# A nanobody against the yeast TPR repeat-containing protein associated with Hsp90

An arginine projects from a helix of the target, the Saccharomyces cerevisiae TPR repeat-containing protein associated with Hsp90, and pairs with an aspartate of the starting nanobody. All structures and binding outcomes here come from computation, and none is measured.

Target: SQFEKQKEQGNSLFKQGLYREAVHCYDQLITAQPQNPVGYSNKAMALIKLGEYTQAIQMCQQGLRYTSTAEHVAIRSKLQYRLELAQGAVGSVQIPVVEVDELPEGYDRS

Starting binder: EVKLVESGGGLVQPGGSLRLSCAASGFAVSAYFMAWYRQTPGKQRDLVADISRGGTINYGDSVKGRFTISRDNTKNTVYLQMNSLKPEDTAVYYCTASDAPLFDLGDADTSWGQGTQVTVSS

Numbering is sequential along each chain, not by an antibody scheme. That pair is target Arg76 and binder Asp50. The binder's framework rests against target Ser68 to Val73, while CDR3 reaches across to target Phe14 and Met45. Each step changes the parent, the best design so far.

## The helical face and CDR3

Step 1 changes binder Phe33 to Leu and Ser52 to Gln, and computed binding goes down sharply. In the parent, Phe33 lies against target Arg76, Ser77 and Gln80, and Ser52 hydrogen-bonds to target Glu84. The variant cannot be placed reliably, so its contacts are unknown.

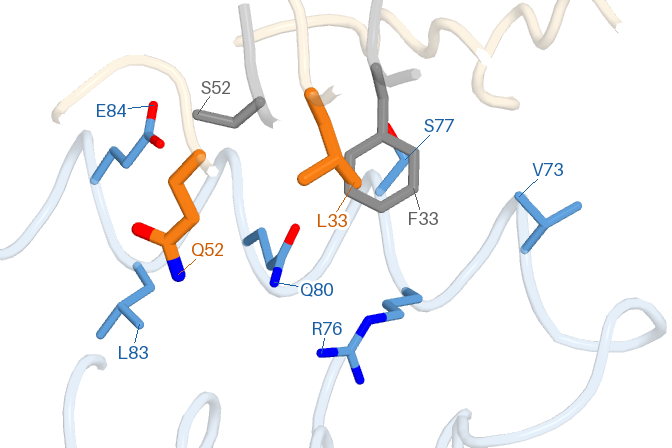
Phe33 to Leu and Ser52 to Gln, with old side chains gray, new ones orange and target residues, including Gln80 and Glu84, blue. In every panel, a dashed line is a polar contact in that particular model; only those that persist from model to model count as bonds in the text.

Step 2, Ser98 to Val with Asp109 to Thr, is predicted to strengthen binding, and both changes are kept. Valine settles against target Val73 and Ser77, which serine only grazes. Binder position 109 has no lasting contact either way, so added nonpolar packing is the likelier cause.

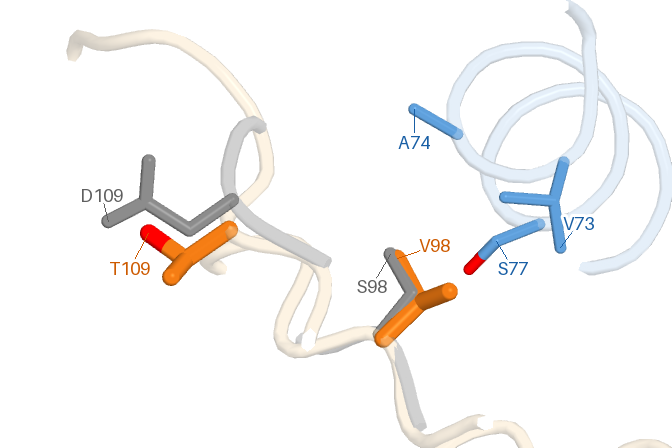
Ser98 to Val and Asp109 to Thr near target Val73 and Ser77, with the old binder overlaid on the new pose.

Step 3 changes Gly54 to Ala, Asp99 to Ala and Asp104 to Gly; the result is slightly superior by the score and becomes the parent. Binder Asp104 has already lost its starting salt bridge to target Lys78, so removing it probably costs little. The new residues hardly meet the target, but binder Leu102 gains contacts with target Arg82 and Leu85, perhaps through a more flexible loop.

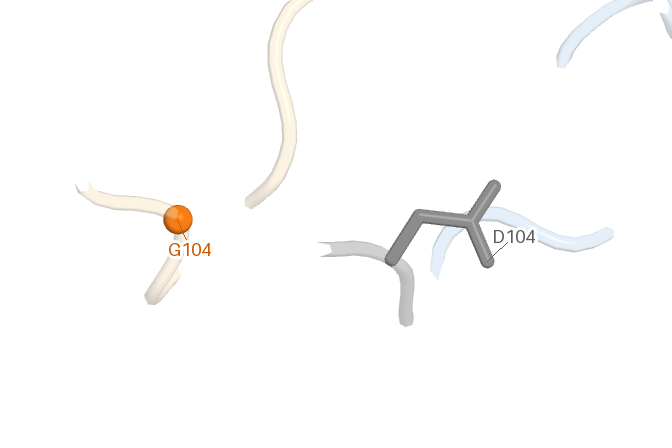
Asp104 to Gly, with the old binder overlaid and no target residue near enough to draw.

In step 4, Arg53 to Asn with Gly106 to Leu is expected to reduce affinity. Binder position 53 loses its hydrogen bond to target Tyr81. The leucine adds packing on target Asn42 and Met45, but may displace neighbouring Leu105, which leaves target Asn11 and Phe14.

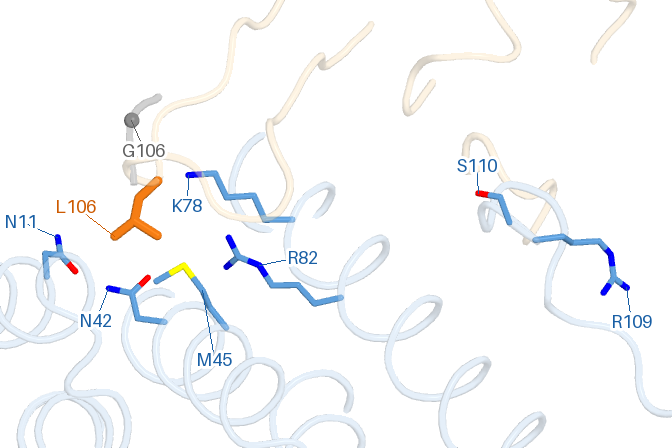
Gly106 to Leu beside target Asn42, Met45 and Lys78.

Step 5, Ala31 to Thr with Phe103 to Gly, leaves computed binding about level, and the parent stays. The ring's packing on target Ile48 and Lys49 disappears, but the binder shifts and its Pro101 meets target Tyr81 and Asp101, possibly compensating. Binder position 31 makes no stable contact.

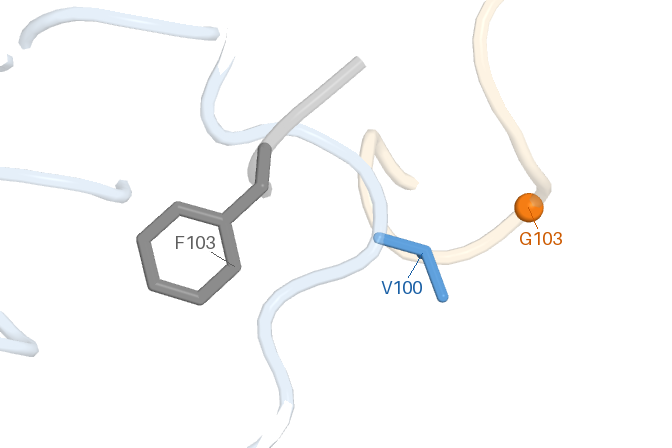
Phe103 to Gly near target Val100, with the old binder overlaid.

Step 6 changes Ala99 to Arg and Ala100 to Leu, with no clear effect on predicted binding, and neither is kept. Leucine reaches target Ser77 and Tyr81 in place of Lys78, while the arginine finds no partner. The pose moves and binder Leu102 loses target Tyr81 and Arg82, which may cancel any gain.

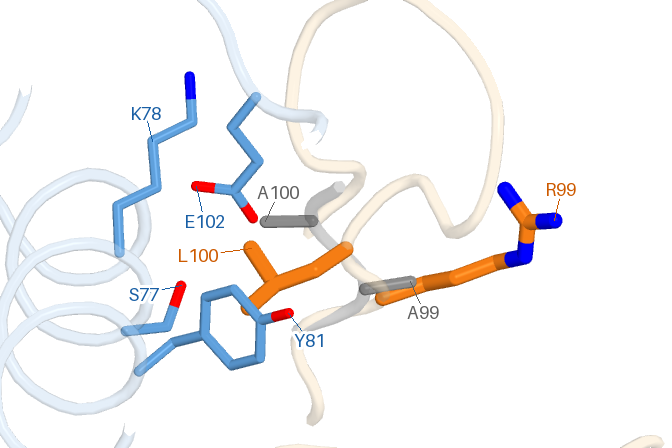
Ala99 to Arg and Ala100 to Leu near target Ser77 and Tyr81, with the old binder overlaid.

With Val98 to Tyr and Gly106 to Leu in step 7, computed binding goes down steeply. Tyrosine hydrogen-bonds to target Lys78 but gives up Val73, and binder position 106 loses its backbone bond to that lysine. The binder shifts, suggesting that the added bulk fits poorly.

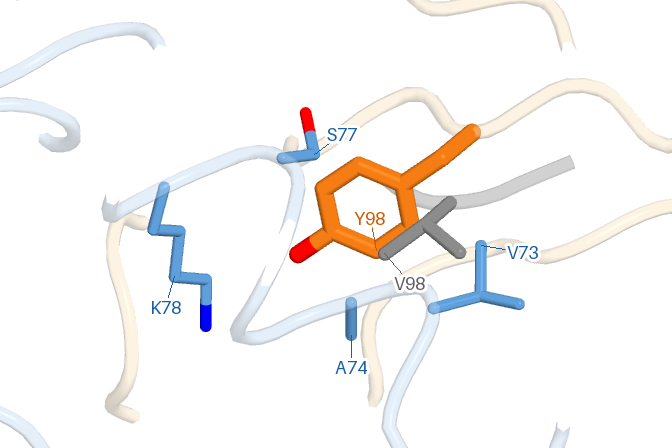
Val98 to Tyr among target Val73, Ala74, Ser77 and Lys78.

Step 8 pairs Ala100 to Leu with Leu102 to Gly and is predicted to boost binding slightly; both carry forward. Leu100 covers target Ser77, Lys78 and Tyr81. Glycine surrenders most contacts at position 102, but binder Phe103 gains target Met45 and Tyr81. Comparison with step 6 suggests that the value of Leu100 depends on its neighbours.

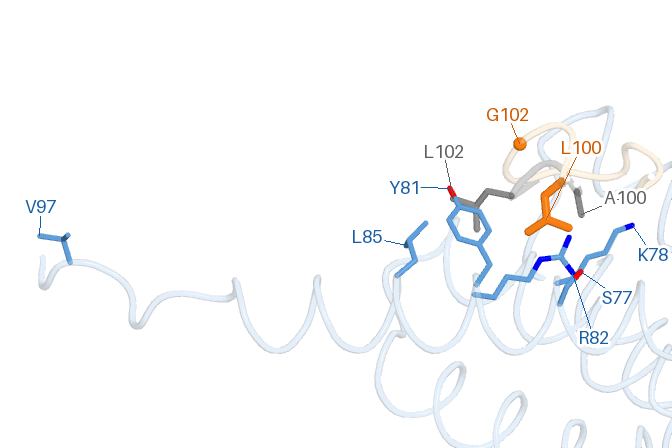
Ala100 to Leu and Leu102 to Gly beside target Lys78, Tyr81 and Arg82.

## The Met45 patch and the Gln80 and Glu84 edge

Step 9, Gly104 to Met with Ala108 to Val, is inferior by the score. Methionine reaches target Glu99, and valine rests on target Ala74 and Lys78. However, binder Val98 loses target Val73 and binder Leu100 loses target Ser77 and Tyr81, apparently a poor exchange.

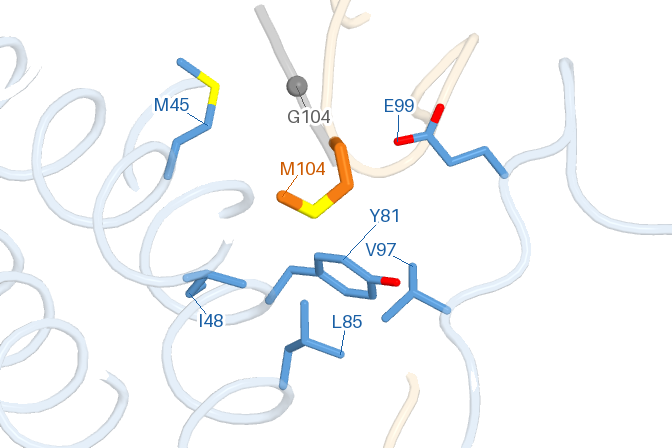
Gly104 to Met near target Met45 and Glu99, with the old binder overlaid.

Step 10 changes Ser30 to Asn and Phe103 to Gly and is predicted to weaken binding. Binder position 30 has no steady partner. In this parent the ring spans target Met45, Ile48, Lys49, Tyr81 and Arg82, which may explain why removing it costs more than in step 5.

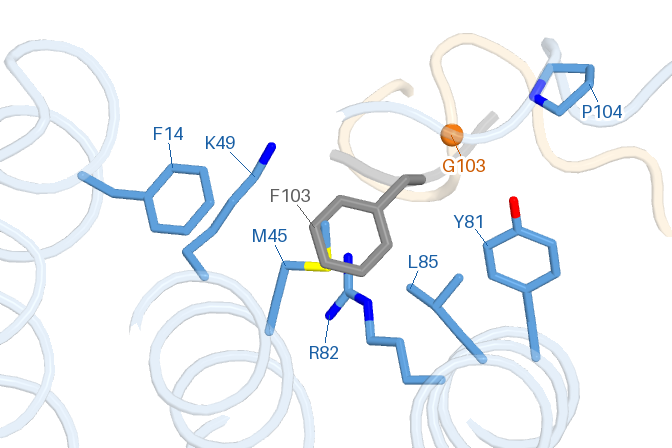
Phe103 to Gly beside target Met45, Lys49 and Tyr81.

In step 11, Phe33 to Ser with Ser52 to Lys is expected to reduce affinity greatly. No dependable pose emerges. As in step 1, the ring on target Gln80 and the hydroxyl bonded to target Glu84 go together, so their roles cannot be separated.

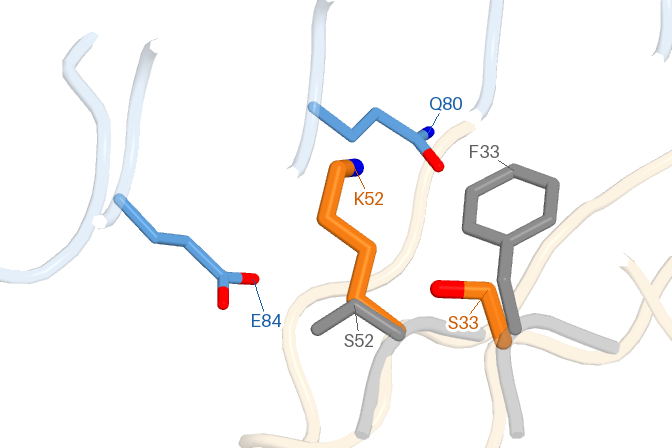
Phe33 to Ser and Ser52 to Lys near target Gln80 and Glu84, with the old binder overlaid.

Step 12 combines Asp50 to Glu, Ser52 to His and Gly104 to Trp, and is far inferior by the score. The salt bridge to target Arg76 survives, and tryptophan packs broadly around target Met45. Histidine, though, loses the hydrogen bond to target Glu84, and binder Phe33 leaves target Arg76 and Gln80, possibly crowded by the larger CDR2 residues.

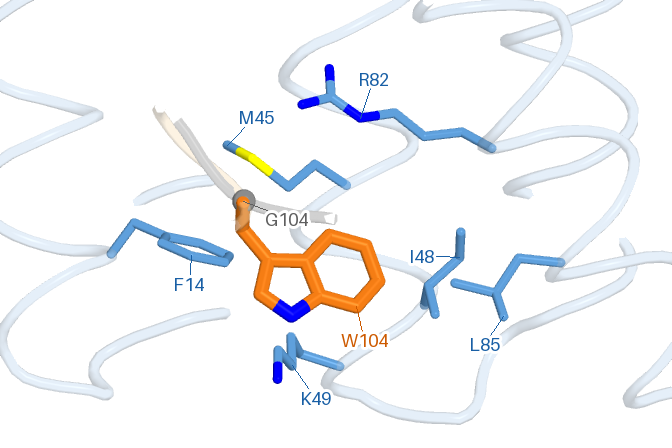
Gly104 to Trp among target Phe14, Met45, Ile48 and Leu85.

Step 13 changes Gly102 to Met, Phe103 to Glu and Leu105 to Thr, and computed binding goes down. Neither methionine nor glutamate holds a contact. Threonine only brushes target Met45, whereas leucine also covers Asn11, Phe14 and Lys15. This patch seems to prefer large nonpolar partners.

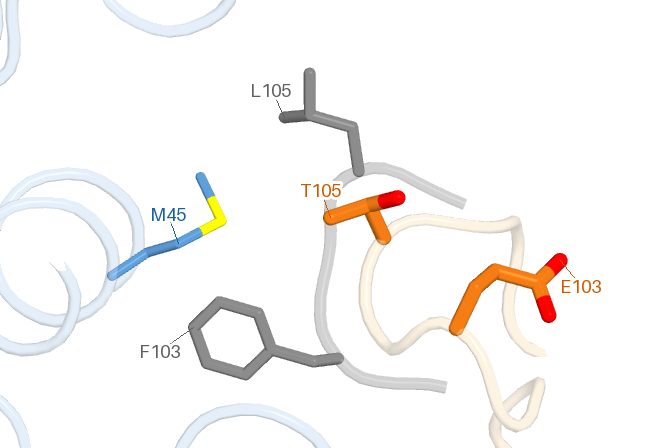
Phe103 to Glu and Leu105 to Thr near target Met45, with the old binder overlaid.

Val98 to Asn with Gly104 to Glu, step 14, is predicted to diminish binding. Asparagine keeps valine's contacts, though it is more polar. Glutamate forms a salt bridge with target Arg82 but sits near the like charge of target Glu105, and binder Phe103 loses target Met45 and Ile48. These costs plausibly outweigh the bridge.

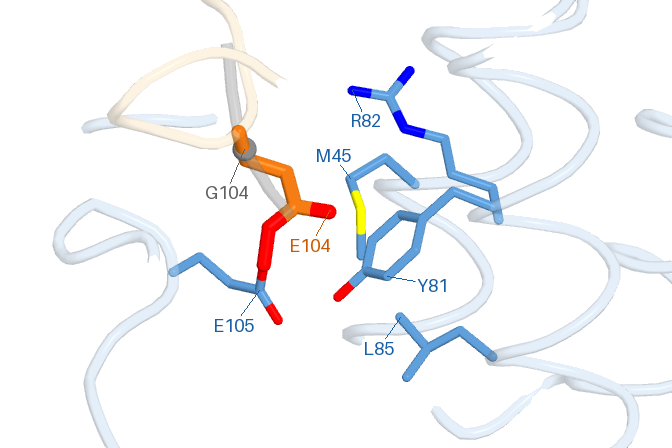
Gly104 to Glu beside target Met45, Arg82 and Glu105.

Step 15, Ala54 to Arg with Phe103 to Ser, is predicted to weaken binding. Arginine hydrogen-bonds to the backbone of target Glu84. The pose shifts, and position 103 trades its ring packing for a backbone bond to target Asp101, probably too little compensation.

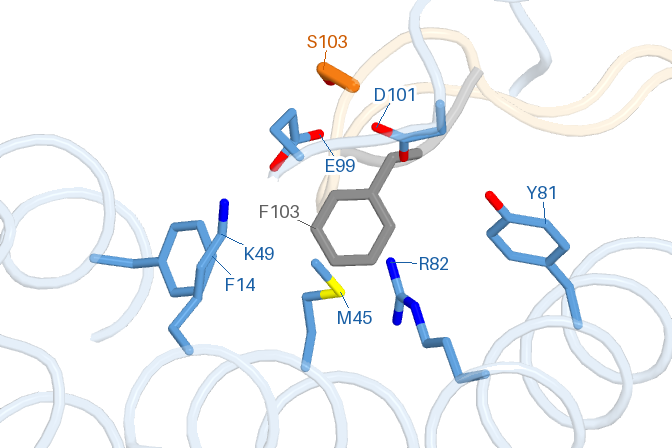
Phe103 to Ser near target Met45, Tyr81 and Asp101.

After Asn58 to Glu and Thr110 to Leu in step 16, computed binding goes down sharply. Glutamate loses the hydrogen bond to target Gln80 and only skims Arg76, while leucine retains the contact with target Val73. Binder Val98 loses that same valine, so either change could be responsible.

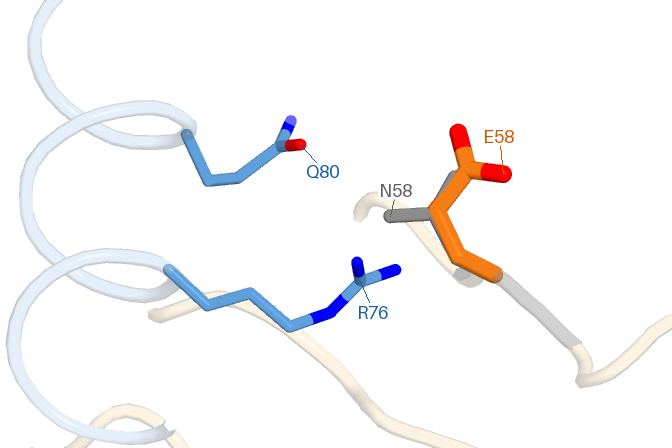
Asn58 to Glu near target Arg76 and Gln80, with the old binder overlaid.

Step 17 changes Thr56 to Tyr and Val98 to Leu and is expected to reduce affinity severely. The parent's threonine hydrogen-bonds to target Glu84, and its valine sits on target Val73 and Ser77. Both replacements are larger, but the pose is too uncertain for contacts to explain the result.

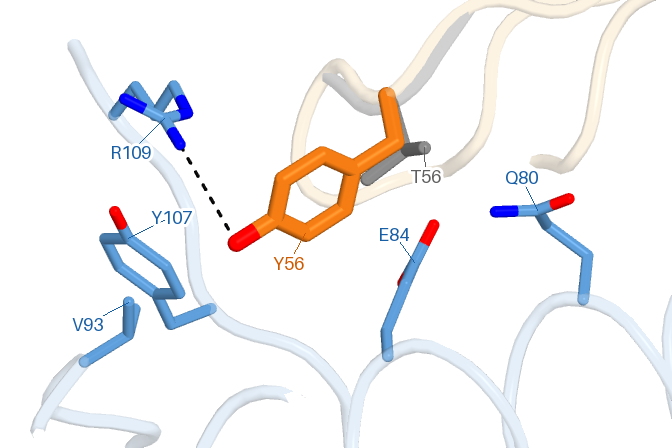
Thr56 to Tyr near target Gln80 and Glu84, with the old binder overlaid.

## The whole interface

The best design comes from step 8, with a confidently modelled interface and computed binding far above the start. It carries Gly54 to Ala, Ser98 to Val, Asp99 to Ala, Ala100 to Leu, Leu102 to Gly, Asp104 to Gly and Asp109 to Thr.

Final binder: EVKLVESGGGLVQPGGSLRLSCAASGFAVSAYFMAWYRQTPGKQRDLVADISRAGTINYGDSVKGRFTISRDNTKNTVYLQMNSLKPEDTAVYYCTAVALPGFGLGDATTSWGQGTQVTVSS

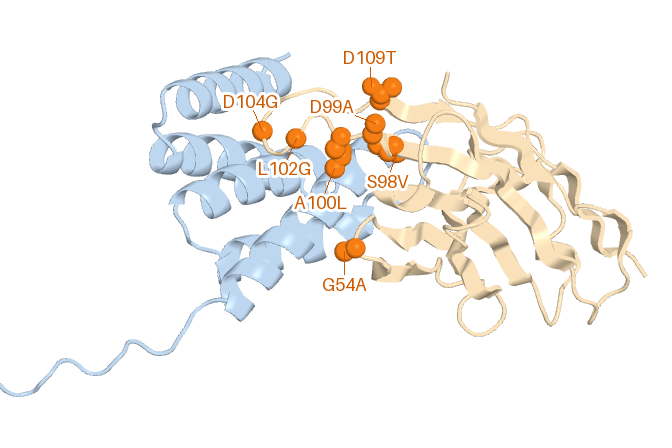
The final complex, with the target pale blue, the binder pale orange and side chains that differ from the start as orange spheres.

No change is tested alone, so preferences at single positions are inferences. Along the target's Arg76, Gln80 and Glu84, the predictions favor binder Phe33 with short polar side chains: Asp50, Ser52, Thr56 and Asn58. Framework residues Tyr37, Gln44, Arg45, Leu47 and Trp112 hold the target's Ser68 to Ala70 loop.

In CDR3 they favor fitted nonpolar side chains: compact Val98 on target Val73, Leu100 on target Tyr81 when paired with binder Gly102, and Phe103 and Leu105 around target Met45. They favor glycine at binder positions 104 and 106, and disfavor bulk or charge that wins new contacts at the expense of this packing.